The binder covers a largely helical surface of its target, the maleylpyruvate isomerase N-terminal domain-containing protein from Actinomycetes. A strip of nonpolar side chains runs through the middle, bordered by acidic residues and loops. All structures and binding effects described here are computed, not measured.

Target sequence: MSKLDEVLADLEVEGEQLESLVASLSDQQWHMPTPAEGWTIAHQIAHLAWTDEAAVMAATNQQGWNELVLRADGDLSTLVDAGASTGAKTSRTELLARWRITRMLLAKTLRAQPESRRLPWFGQPMSLTSMATARLMETWAHGLDVA

Starting binder sequence: MRERKTLREIEEELRELKGRLSPRTLEHIEELLKIYRKNPGFFKSVFRIPRETFEKMVEYFFGE

Predicted structure:
Amino acid sequence: MSKLDEVLADLEVEGEQLESLVASLSDQQWHMPTPAEGWTIAHQIAHLAWTDEAAVMAATNQQGWNELVLRADGDLSTLVDAGASTGAKTSRTELLARWRITRMLLAKTLRAQPESRRLPWFGQPMSLTSMATARLMETWAHGLDVA
Amino acid sequence: MRERKTLREIEEELRELKGRLSPRTLEHIEELLKIYRKNPGFFKSVFRIPRETFEKMVEYFFGE
Repeated sequence: MSKLDEVLADLEVEGEQLESLVASLSDQQWHMPTPAEGWTIAHQIAHLAWTDEAAVMAATNQQGWNELVLRADGDLSTLVDAGASTGAKTSRTELLARWRITRMLLAKTLRAQPESRRLPWFGQPMSLTSMATARLMETWAHGLDVA
Repeated sequence: MRERKTLREIEEELRELKGRLSPRTLEHIEELLKIYRKNPGFFKSVFRIPRETFEKMVEYFFGE
């Protein structure tokens, strides 16, 4: 098993744990505030899905990635907040389905890249294994705000 | 509103995480944390993870 595959397997477990936790929530609980200022549980999940999509875009869609970077120009925090807020407006069922798809697509996308590929990313380029590891750290850390 | 986890609770969650991750995954977490220690504002801005959580991770993985 490659380094990437080991990290992706661990990421899958983390994602399934958080999904199980949030899938049992009522609609009222879904919209409860979290310790992240201004973010409900829905925002937390929407952010994770959005970031998966950004990573897929970085790997597979250069034009879309360039446009995203231009929108982020000088204010990444606002772009991140907008993605979370937009996703949080969708129903719980739609958002959970979206996030399951983005997690699977991210893993598939990273596995399909040449092993030495480095992805463009905010701040500095990322190796495939580093991208998967960052997704794992983020899934776990935002999960602390949810649980 | 759920309260932010205490430092002790974060440490317990980190111990559980470390116990379930493969050694290879732990190595890569350590490598990423080294990179982001030099740029902590970037880490917060990109991933919107609270500074206390990031700092506790650094303390836990590097014994600081």

The target's Met137 and Trp140 lie in the central strip, with Asp10 and Glu14 to one side and Trp121, Phe122 and Glu138 to the other. The binder has four helices. Each trial mutates the current lead, which at first is the starting design.

## Trial 1: positions 4 and 29

The mutations are Arg4 to Phe, in the binder's N-terminal loop, and Ile29 to Leu, in helix 2. Arg4 rests against the target's Pro35 and hydrogen-bonds to its backbone, while Ile29 meets target Thr133 and Met137.

Predicted binding is about the same, and neither mutation is kept. Phe4 gives up the hydrogen bond but spreads across target Pro33, Thr34 and Pro35, and Leu29 keeps the partners of isoleucine. Added nonpolar contact may offset the lost bond.

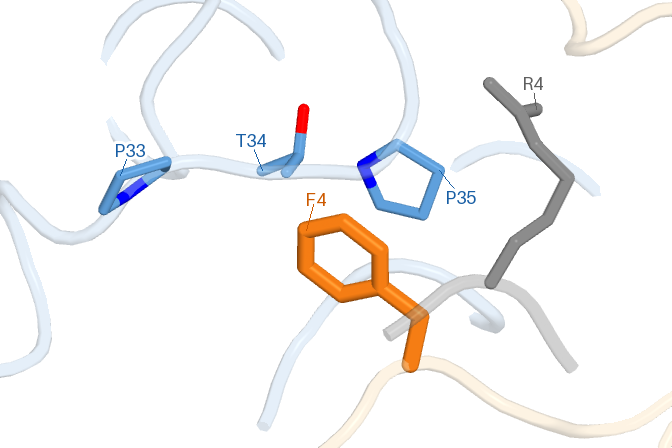
Arg4 to Phe beside target Pro33, Thr34 and Pro35, with the old side chain in gray, the new one in orange and target residues in blue. Each close-up shows one of several predicted models, with close polar atoms joined by dashes; some don't hold up in repeat predictions, and the text doesn't count them.

## Trial 2: positions 35 and 47

This trial combines Ile35 to Leu in helix 2 with Phe47 to His in helix 3. Ile35 only grazes the target's Gln124. Phe47 lies against target Ala134 and Glu138, and its backbone hydrogen-bonds to target His47 and His142.

The variant is predicted to bind better and becomes the current lead. Leu35 settles against Gln124. The binder's new His47 keeps the backbone bonds and adds hydrogen bonds to target Trp121 and Glu138. A polar ring plausibly suits a site containing a carboxylate better than phenylalanine does, although either mutation could account for the gain.

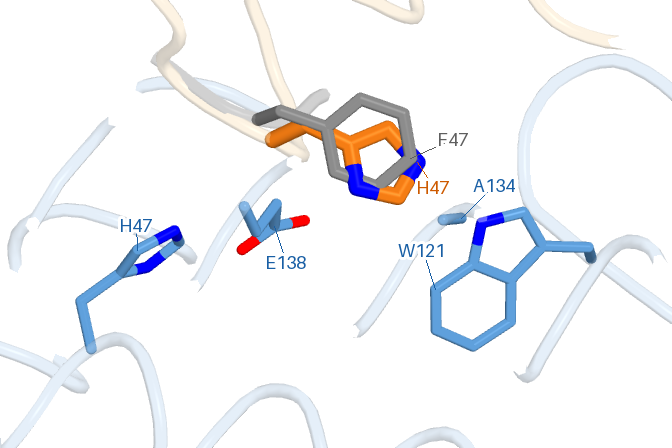
Phe47 to His, with target His47, Trp121, Ala134 and Glu138.

## Trial 3: position 48

The mutation Arg48 to Gly falls in the loop after helix 3. The arginine touches target Trp39 and Val80, hydrogen-bonds to the backbone of Ser77 and forms a salt bridge with Asp81.

The result is a poorer predicted binder, so Arg48 stays. Gly48 makes only a backbone hydrogen bond to target His142. Arginine probably serves twice here, supplying a long stem for packing and a charged tip for the aspartate, and glycine offers neither.

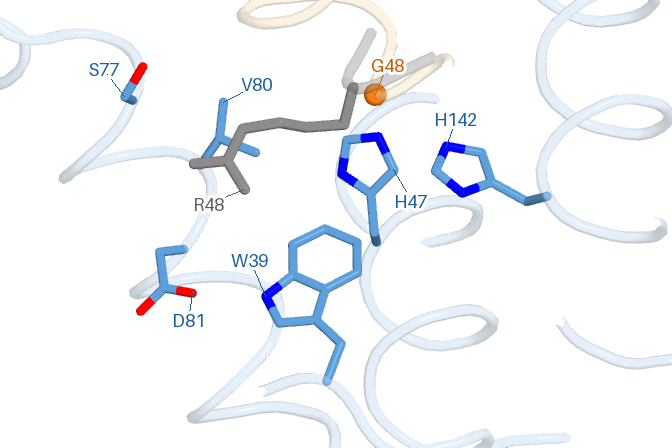
Arg48 to Gly, among target Trp39, His47, Ser77, Val80, Asp81 and His142.

## Trial 4: positions 42 and 45

Helix 3 receives Phe42 to Ile and Ser45 to Ala. Phe42 sits against the target's Phe122 and Gly123, and Ser45 against its Leu76.

Predicted binding hardly changes, and the current lead stands. Both new residues keep the same partners, which suggests that these contacts need neither an aromatic ring nor a hydroxyl group.

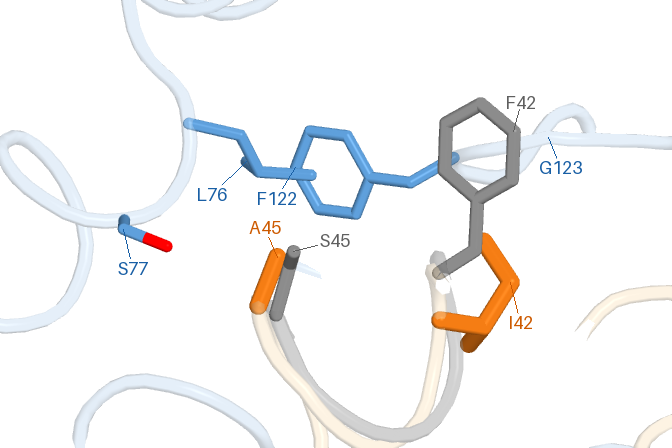
Phe42 to Ile and Ser45 to Ala, with target Leu76, Ser77, Phe122 and Gly123.

## Trial 5: positions 2 and 21

Two loop residues change, Arg2 to Lys and Leu21 to Trp. Arg2 contacts target Pro35 and Val146 and hydrogen-bonds to the latter's backbone. Leu21 lies against target Asp10 and Leu136.

This pair is predicted to bind worse and is dropped. Lys2 keeps the bond to Val146, and Trp21 reaches further, to target Glu14 and Trp140. However, the binder's Ile29 loses touch with target Met137. The bulky indole may displace nearby packing, though its effect cannot be separated from that of the lysine.

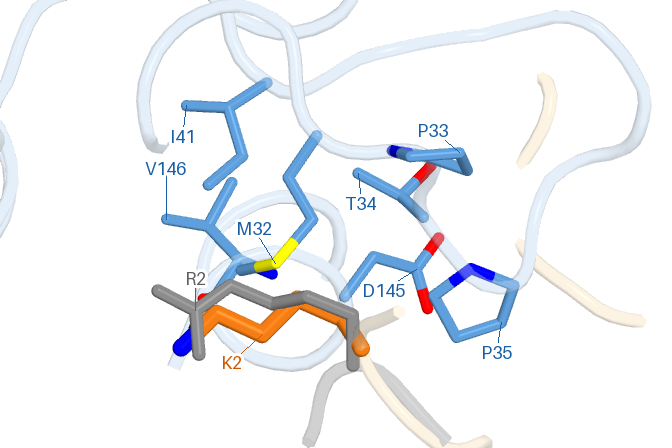
Arg2 to Lys, near target Met32, Pro33, Pro35, Ile41 and Val146.

## Trial 6: position 14

The mutation is Leu14 to Phe in helix 1, where the leucine leans on the target's Trp140.

The variant is a poorer predicted binder and is set aside. Phe14 still meets Trp140, but the binder's Glu13 no longer does, and helix 3 loses contacts with target Leu76 and His47. The larger ring may shift the way the whole binder sits.

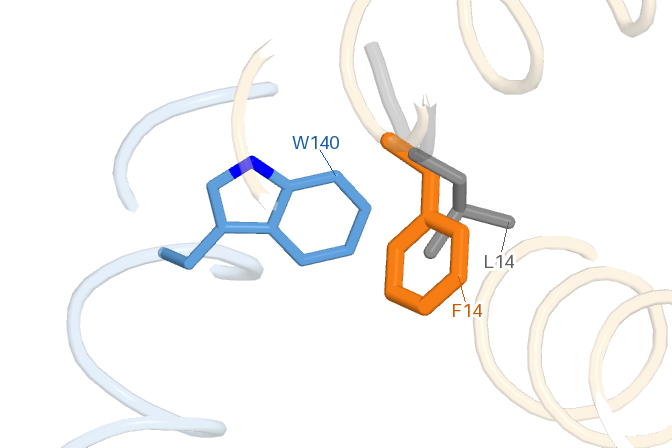
Leu14 to Phe, next to target Trp140.

## Trial 7: position 36

Helix 2 carries the mutation Tyr36 to Leu. The tyrosine makes only glancing contact with target Met126 and Ala134.

The prediction is essentially unchanged, and Tyr36 is retained. Leu36 just brushes target Met137, so one marginal contact seems to replace another.

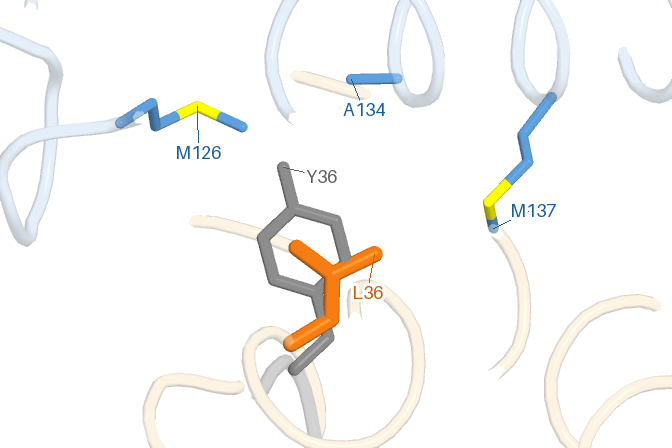
Tyr36 to Leu, with target Met126, Ala134 and Met137.

## Trial 8: positions 20 and 21

The mutations are Arg20 to Asn, at the end of helix 1, and the adjacent Leu21 to Met. Arg20 forms a salt bridge with target Glu14 and a hydrogen bond with Gln17, while Leu21 contacts target Asp10 and Leu136.

The variant is predicted to bind far worse and is discarded. It has no reliably modelled position on the target, so new contacts cannot be assigned. Asparagine is short and neutral, making loss of the salt bridge a plausible cause, but the methionine may contribute too.

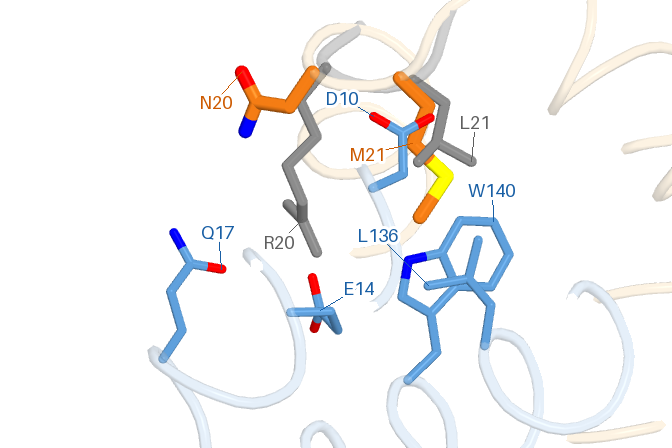
Arg20 to Asn and Leu21 to Met, with target Asp10, Glu14, Gln17, Leu136 and Trp140.

## Trial 9: position 47

Here the binder's mutation is His47 to Lys. The histidine touches and hydrogen-bonds to target Trp121 and Glu138, and its backbone bonds to target His47 and His142.

Lysine gives a poorer predicted binder, so histidine remains. Lys47 finds no stable partner, and the binder's Arg48 loses target Ser77 and Val80. A positive charge near Glu138 is apparently not enough. The site seems to prefer a ring, since both phenylalanine and histidine hold their place in it.

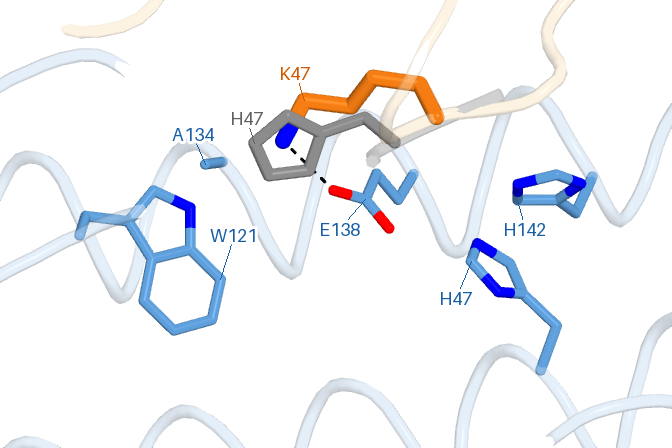
Binder His47 to Lys, with target His47, Trp121, Ala134, Glu138 and His142.

## Trial 10: positions 2 and 35

This trial pairs Arg2 to Met with Leu35 to Gly. Arg2 contacts target Pro35 and Val146, and Leu35 rests on target Gln124.

The pair is predicted to bind worse and is not adopted. Met2 lies along target Pro33, Thr34, Ile41 and Val146 but lacks the hydrogen bond to Val146, and Gly35 makes no lasting contact. Glycine also tends to destabilize helices, so either change could be responsible.

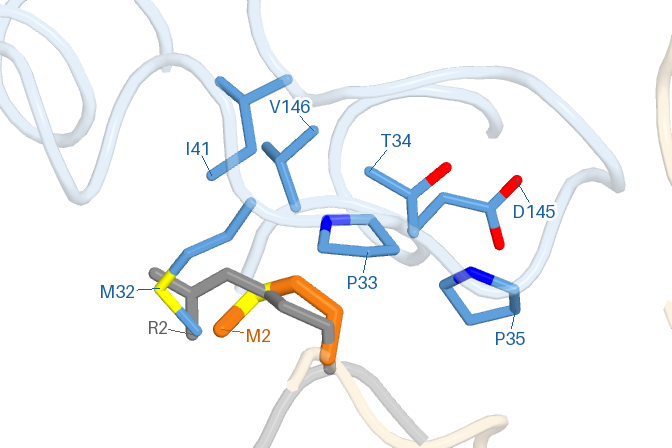
Arg2 to Met, near target Pro33, Thr34, Pro35, Ile41 and Val146.

## Trial 11: position 3

The mutation Glu3 to Arg reverses a charge in the N-terminal loop, where the glutamate makes only slight contact with the target's Pro35.

The variant is a better predicted binder and becomes the current lead. Arg3 is just as peripheral, so direct contacts do not explain the gain. A more favorable long-range interaction with the acidic target is one possibility.

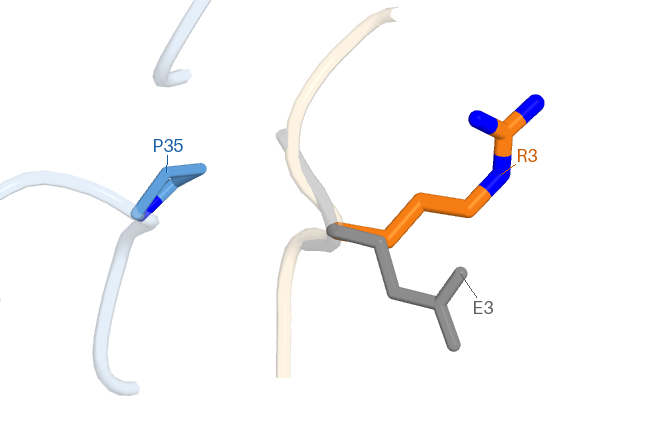
Glu3 to Arg, beside target Pro35.

## Trial 12: positions 49 and 50

The loop before helix 4 takes Ile49 to Asn and Pro50 to Ser. Ile49 fits against target Met137 and Ala141, whereas Pro50 only skims target Asp145.

The variant is predicted to bind worse, and the current lead is kept. The binder shifts, with Asn49 hydrogen-bonding to the backbone of target Pro35 and Ser50 to target His142. These bonds probably fail to repay the lost nonpolar packing, and removing proline may also loosen the loop.

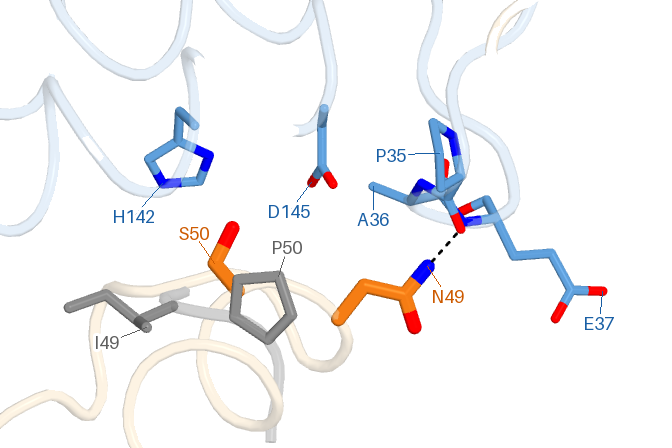
Ile49 to Asn and Pro50 to Ser, with the old binder laid onto the new pose near target Pro35, Ala36, Glu37, His142 and Asp145.

## Trial 13: positions 42 and 46

The mutations are Phe42 to Ile and Val46 to Ile, both in helix 3. Phe42 contacts target Phe122 and Gly123. Val46 contacts target Leu76 and Phe122, and its backbone bonds to target His47.

Predicted binding stays about level, and neither is carried forward. These contacts all persist, and Ile46 also reaches target Trp50. The patch appears to accept several nonpolar shapes without rewarding the extra contact.

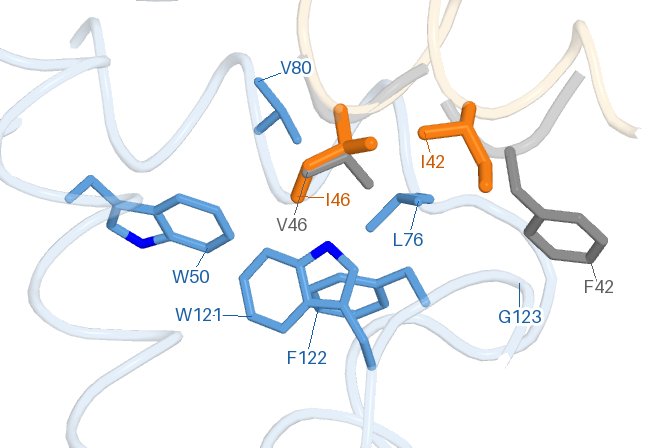
Phe42 to Ile and Val46 to Ile, among target Trp50, Leu76, Val80, Trp121, Phe122 and Gly123.

## Trial 14: position 10

In helix 1, the mutation is Ile10 to Tyr. The isoleucine lies at the fringe of target Trp140 and Leu144.

Tyrosine makes a poorer predicted binder and is rejected. It gains firmer contact with Leu144, but the binder's Glu13 and Thr53 both lose Trp140. As at position 14, an aromatic ring may crowd the residues around this tryptophan.

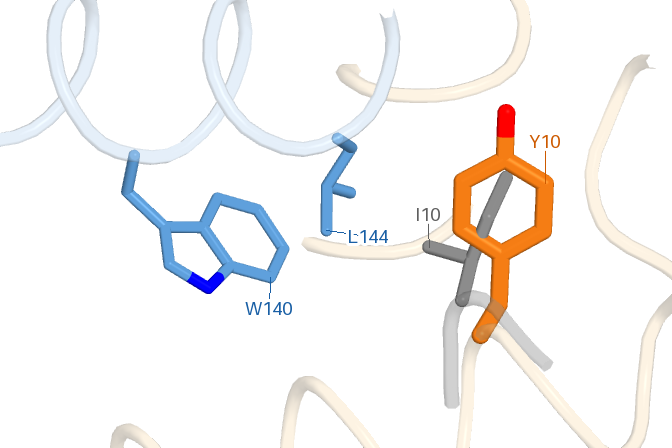
Ile10 to Tyr, with target Trp140 and Leu144.

## Trial 15: positions 2 and 20

Arg2 to Thr is combined with Arg20 to Phe. In the current lead, Arg2 touches target Ile41 and Val146 and hydrogen-bonds to the backbones of Pro33 and Val146. Arg20 pairs with target Glu14.

The design is predicted to bind far worse, so both arginines stay. No dependable binding position emerges. Both variants lacking Arg20 fare this way, which points to its salt bridge, although each carries a second mutation.

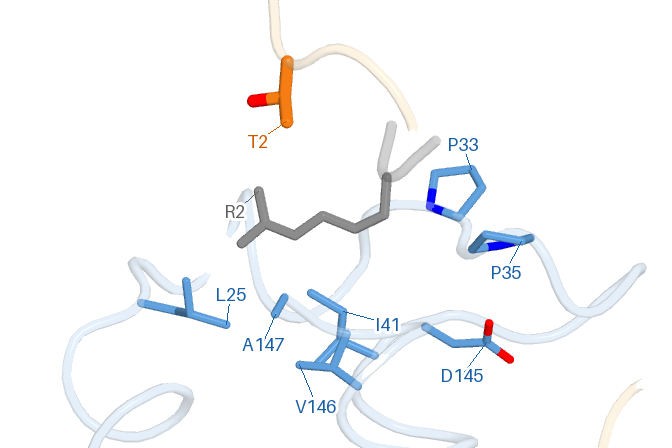
Arg2 to Thr, with the variant laid onto the earlier design's pose near target Pro33, Pro35, Ile41 and Val146.

## Trial 16: position 57

The mutation Met57 to Phe lies in helix 4, where methionine contacts the target's Met137 and Trp140.

The variant is a much poorer predicted binder and is not kept. Phe57 touches the same residues, yet distant contacts with target Val7, His47 and Ser77 disappear. A flexible methionine can probably adapt to this central space, whereas a rigid ring may push the binder out of alignment.

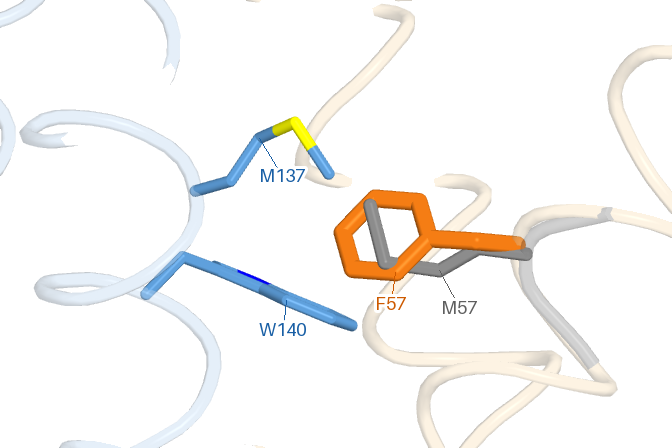
Met57 to Phe, against target Met137 and Trp140.

## Trial 17: positions 2 and 49

The mutations are Arg2 to Val and Ile49 to Leu, both in loops. Arg2 contacts target Pro33, Ile41 and Val146, and Ile49 contacts target Met137 and Ala141.

Together they are predicted to bind worse, leaving the current lead in place. Val2 makes broad nonpolar contact but drops the hydrogen bond to Val146. Leu49 keeps Ala141 and loses Met137, while the binder's Arg48 loses target Ser77 and Val80. Side-chain branching at position 49 may matter, but the effects are not separated.

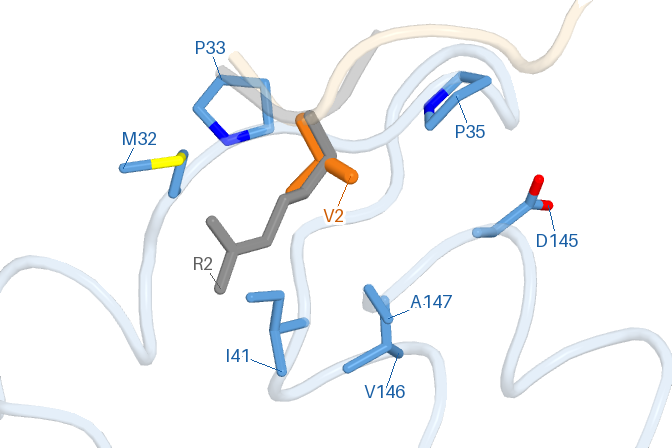
Arg2 to Val, near target Met32, Pro33, Pro35, Ile41 and Val146.

## Trial 18: positions 14 and 17

Helix 1 receives Leu14 to Gln and Leu17 to Val. Both leucines lie against the target's Trp140.

This variant is predicted to bind far worse and is discarded. It cannot be placed on the target with confidence. Glutamine is polar, and valine is shorter and less suited to a helix, so together they probably undo the nonpolar cover over Trp140.

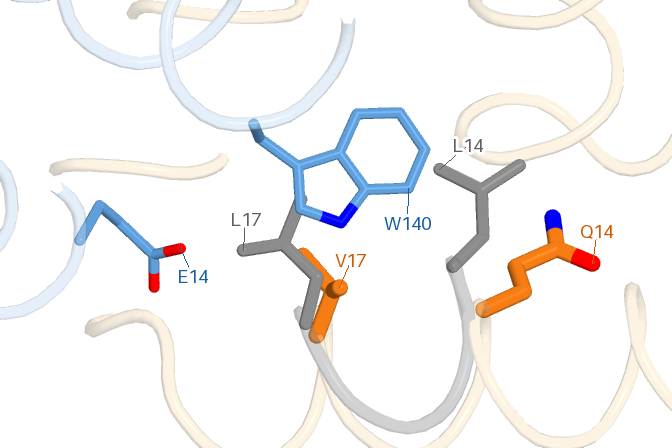
Leu14 to Gln and Leu17 to Val, with the variant laid onto the earlier design's pose beside target Glu14 and Trp140.

## The resulting design

The best design is the lead from trial 11, carrying Glu3 to Arg, Ile35 to Leu and Phe47 to His. It is predicted to bind far better than the starting design, and its interface is modelled with confidence.

Final binder sequence: MRRRKTLREIEEELRELKGRLSPRTLEHIEELLKLYRKNPGFFKSVHRIPRETFEKMVEYFFGE

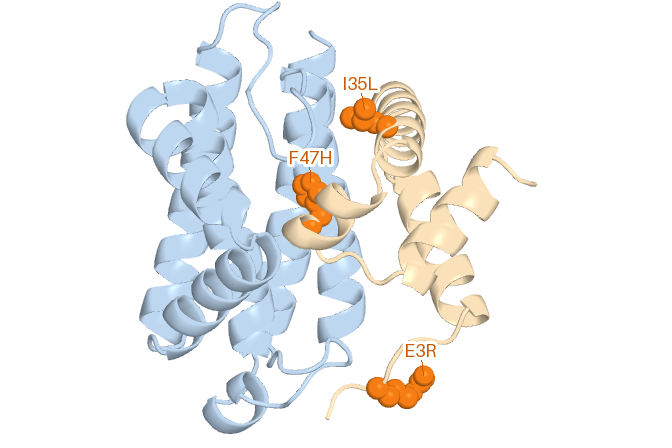
The whole final complex, with the target in pale blue, the binder in pale orange and the side chains that differ from the start as orange spheres.

## What the target wants from a binder

At the center, the predictions favor nonaromatic, nonpolar side chains over the target's Met137 and Trp140, supplied by binder Leu14, Leu17, Ile29, Ile49 and Met57. Aromatic rings at binder positions 10, 14 and 57 each weaken predicted binding, and variants with polar residues at 14 or 49 also do worse.

Around that center, they favor well-placed polar groups: binder Arg48 against target Asp81, binder His47 against target Trp121 and Glu138, and probably binder Arg20 against target Glu14. Glycine at 48 and lysine at 47 are best avoided. Arginine is preferred to glutamate at binder position 3, for reasons the contacts leave open. Binder Arg2, Leu21 and Leu35 are reasonable to keep, though none is tested alone.

Binder positions 4, 29, 36, 42, 45 and 46 tolerate the replacements tried. Additional contacts are not enough to improve predicted binding, and the predictions favor side chains that fit their own site while leaving the rest of the interface in place.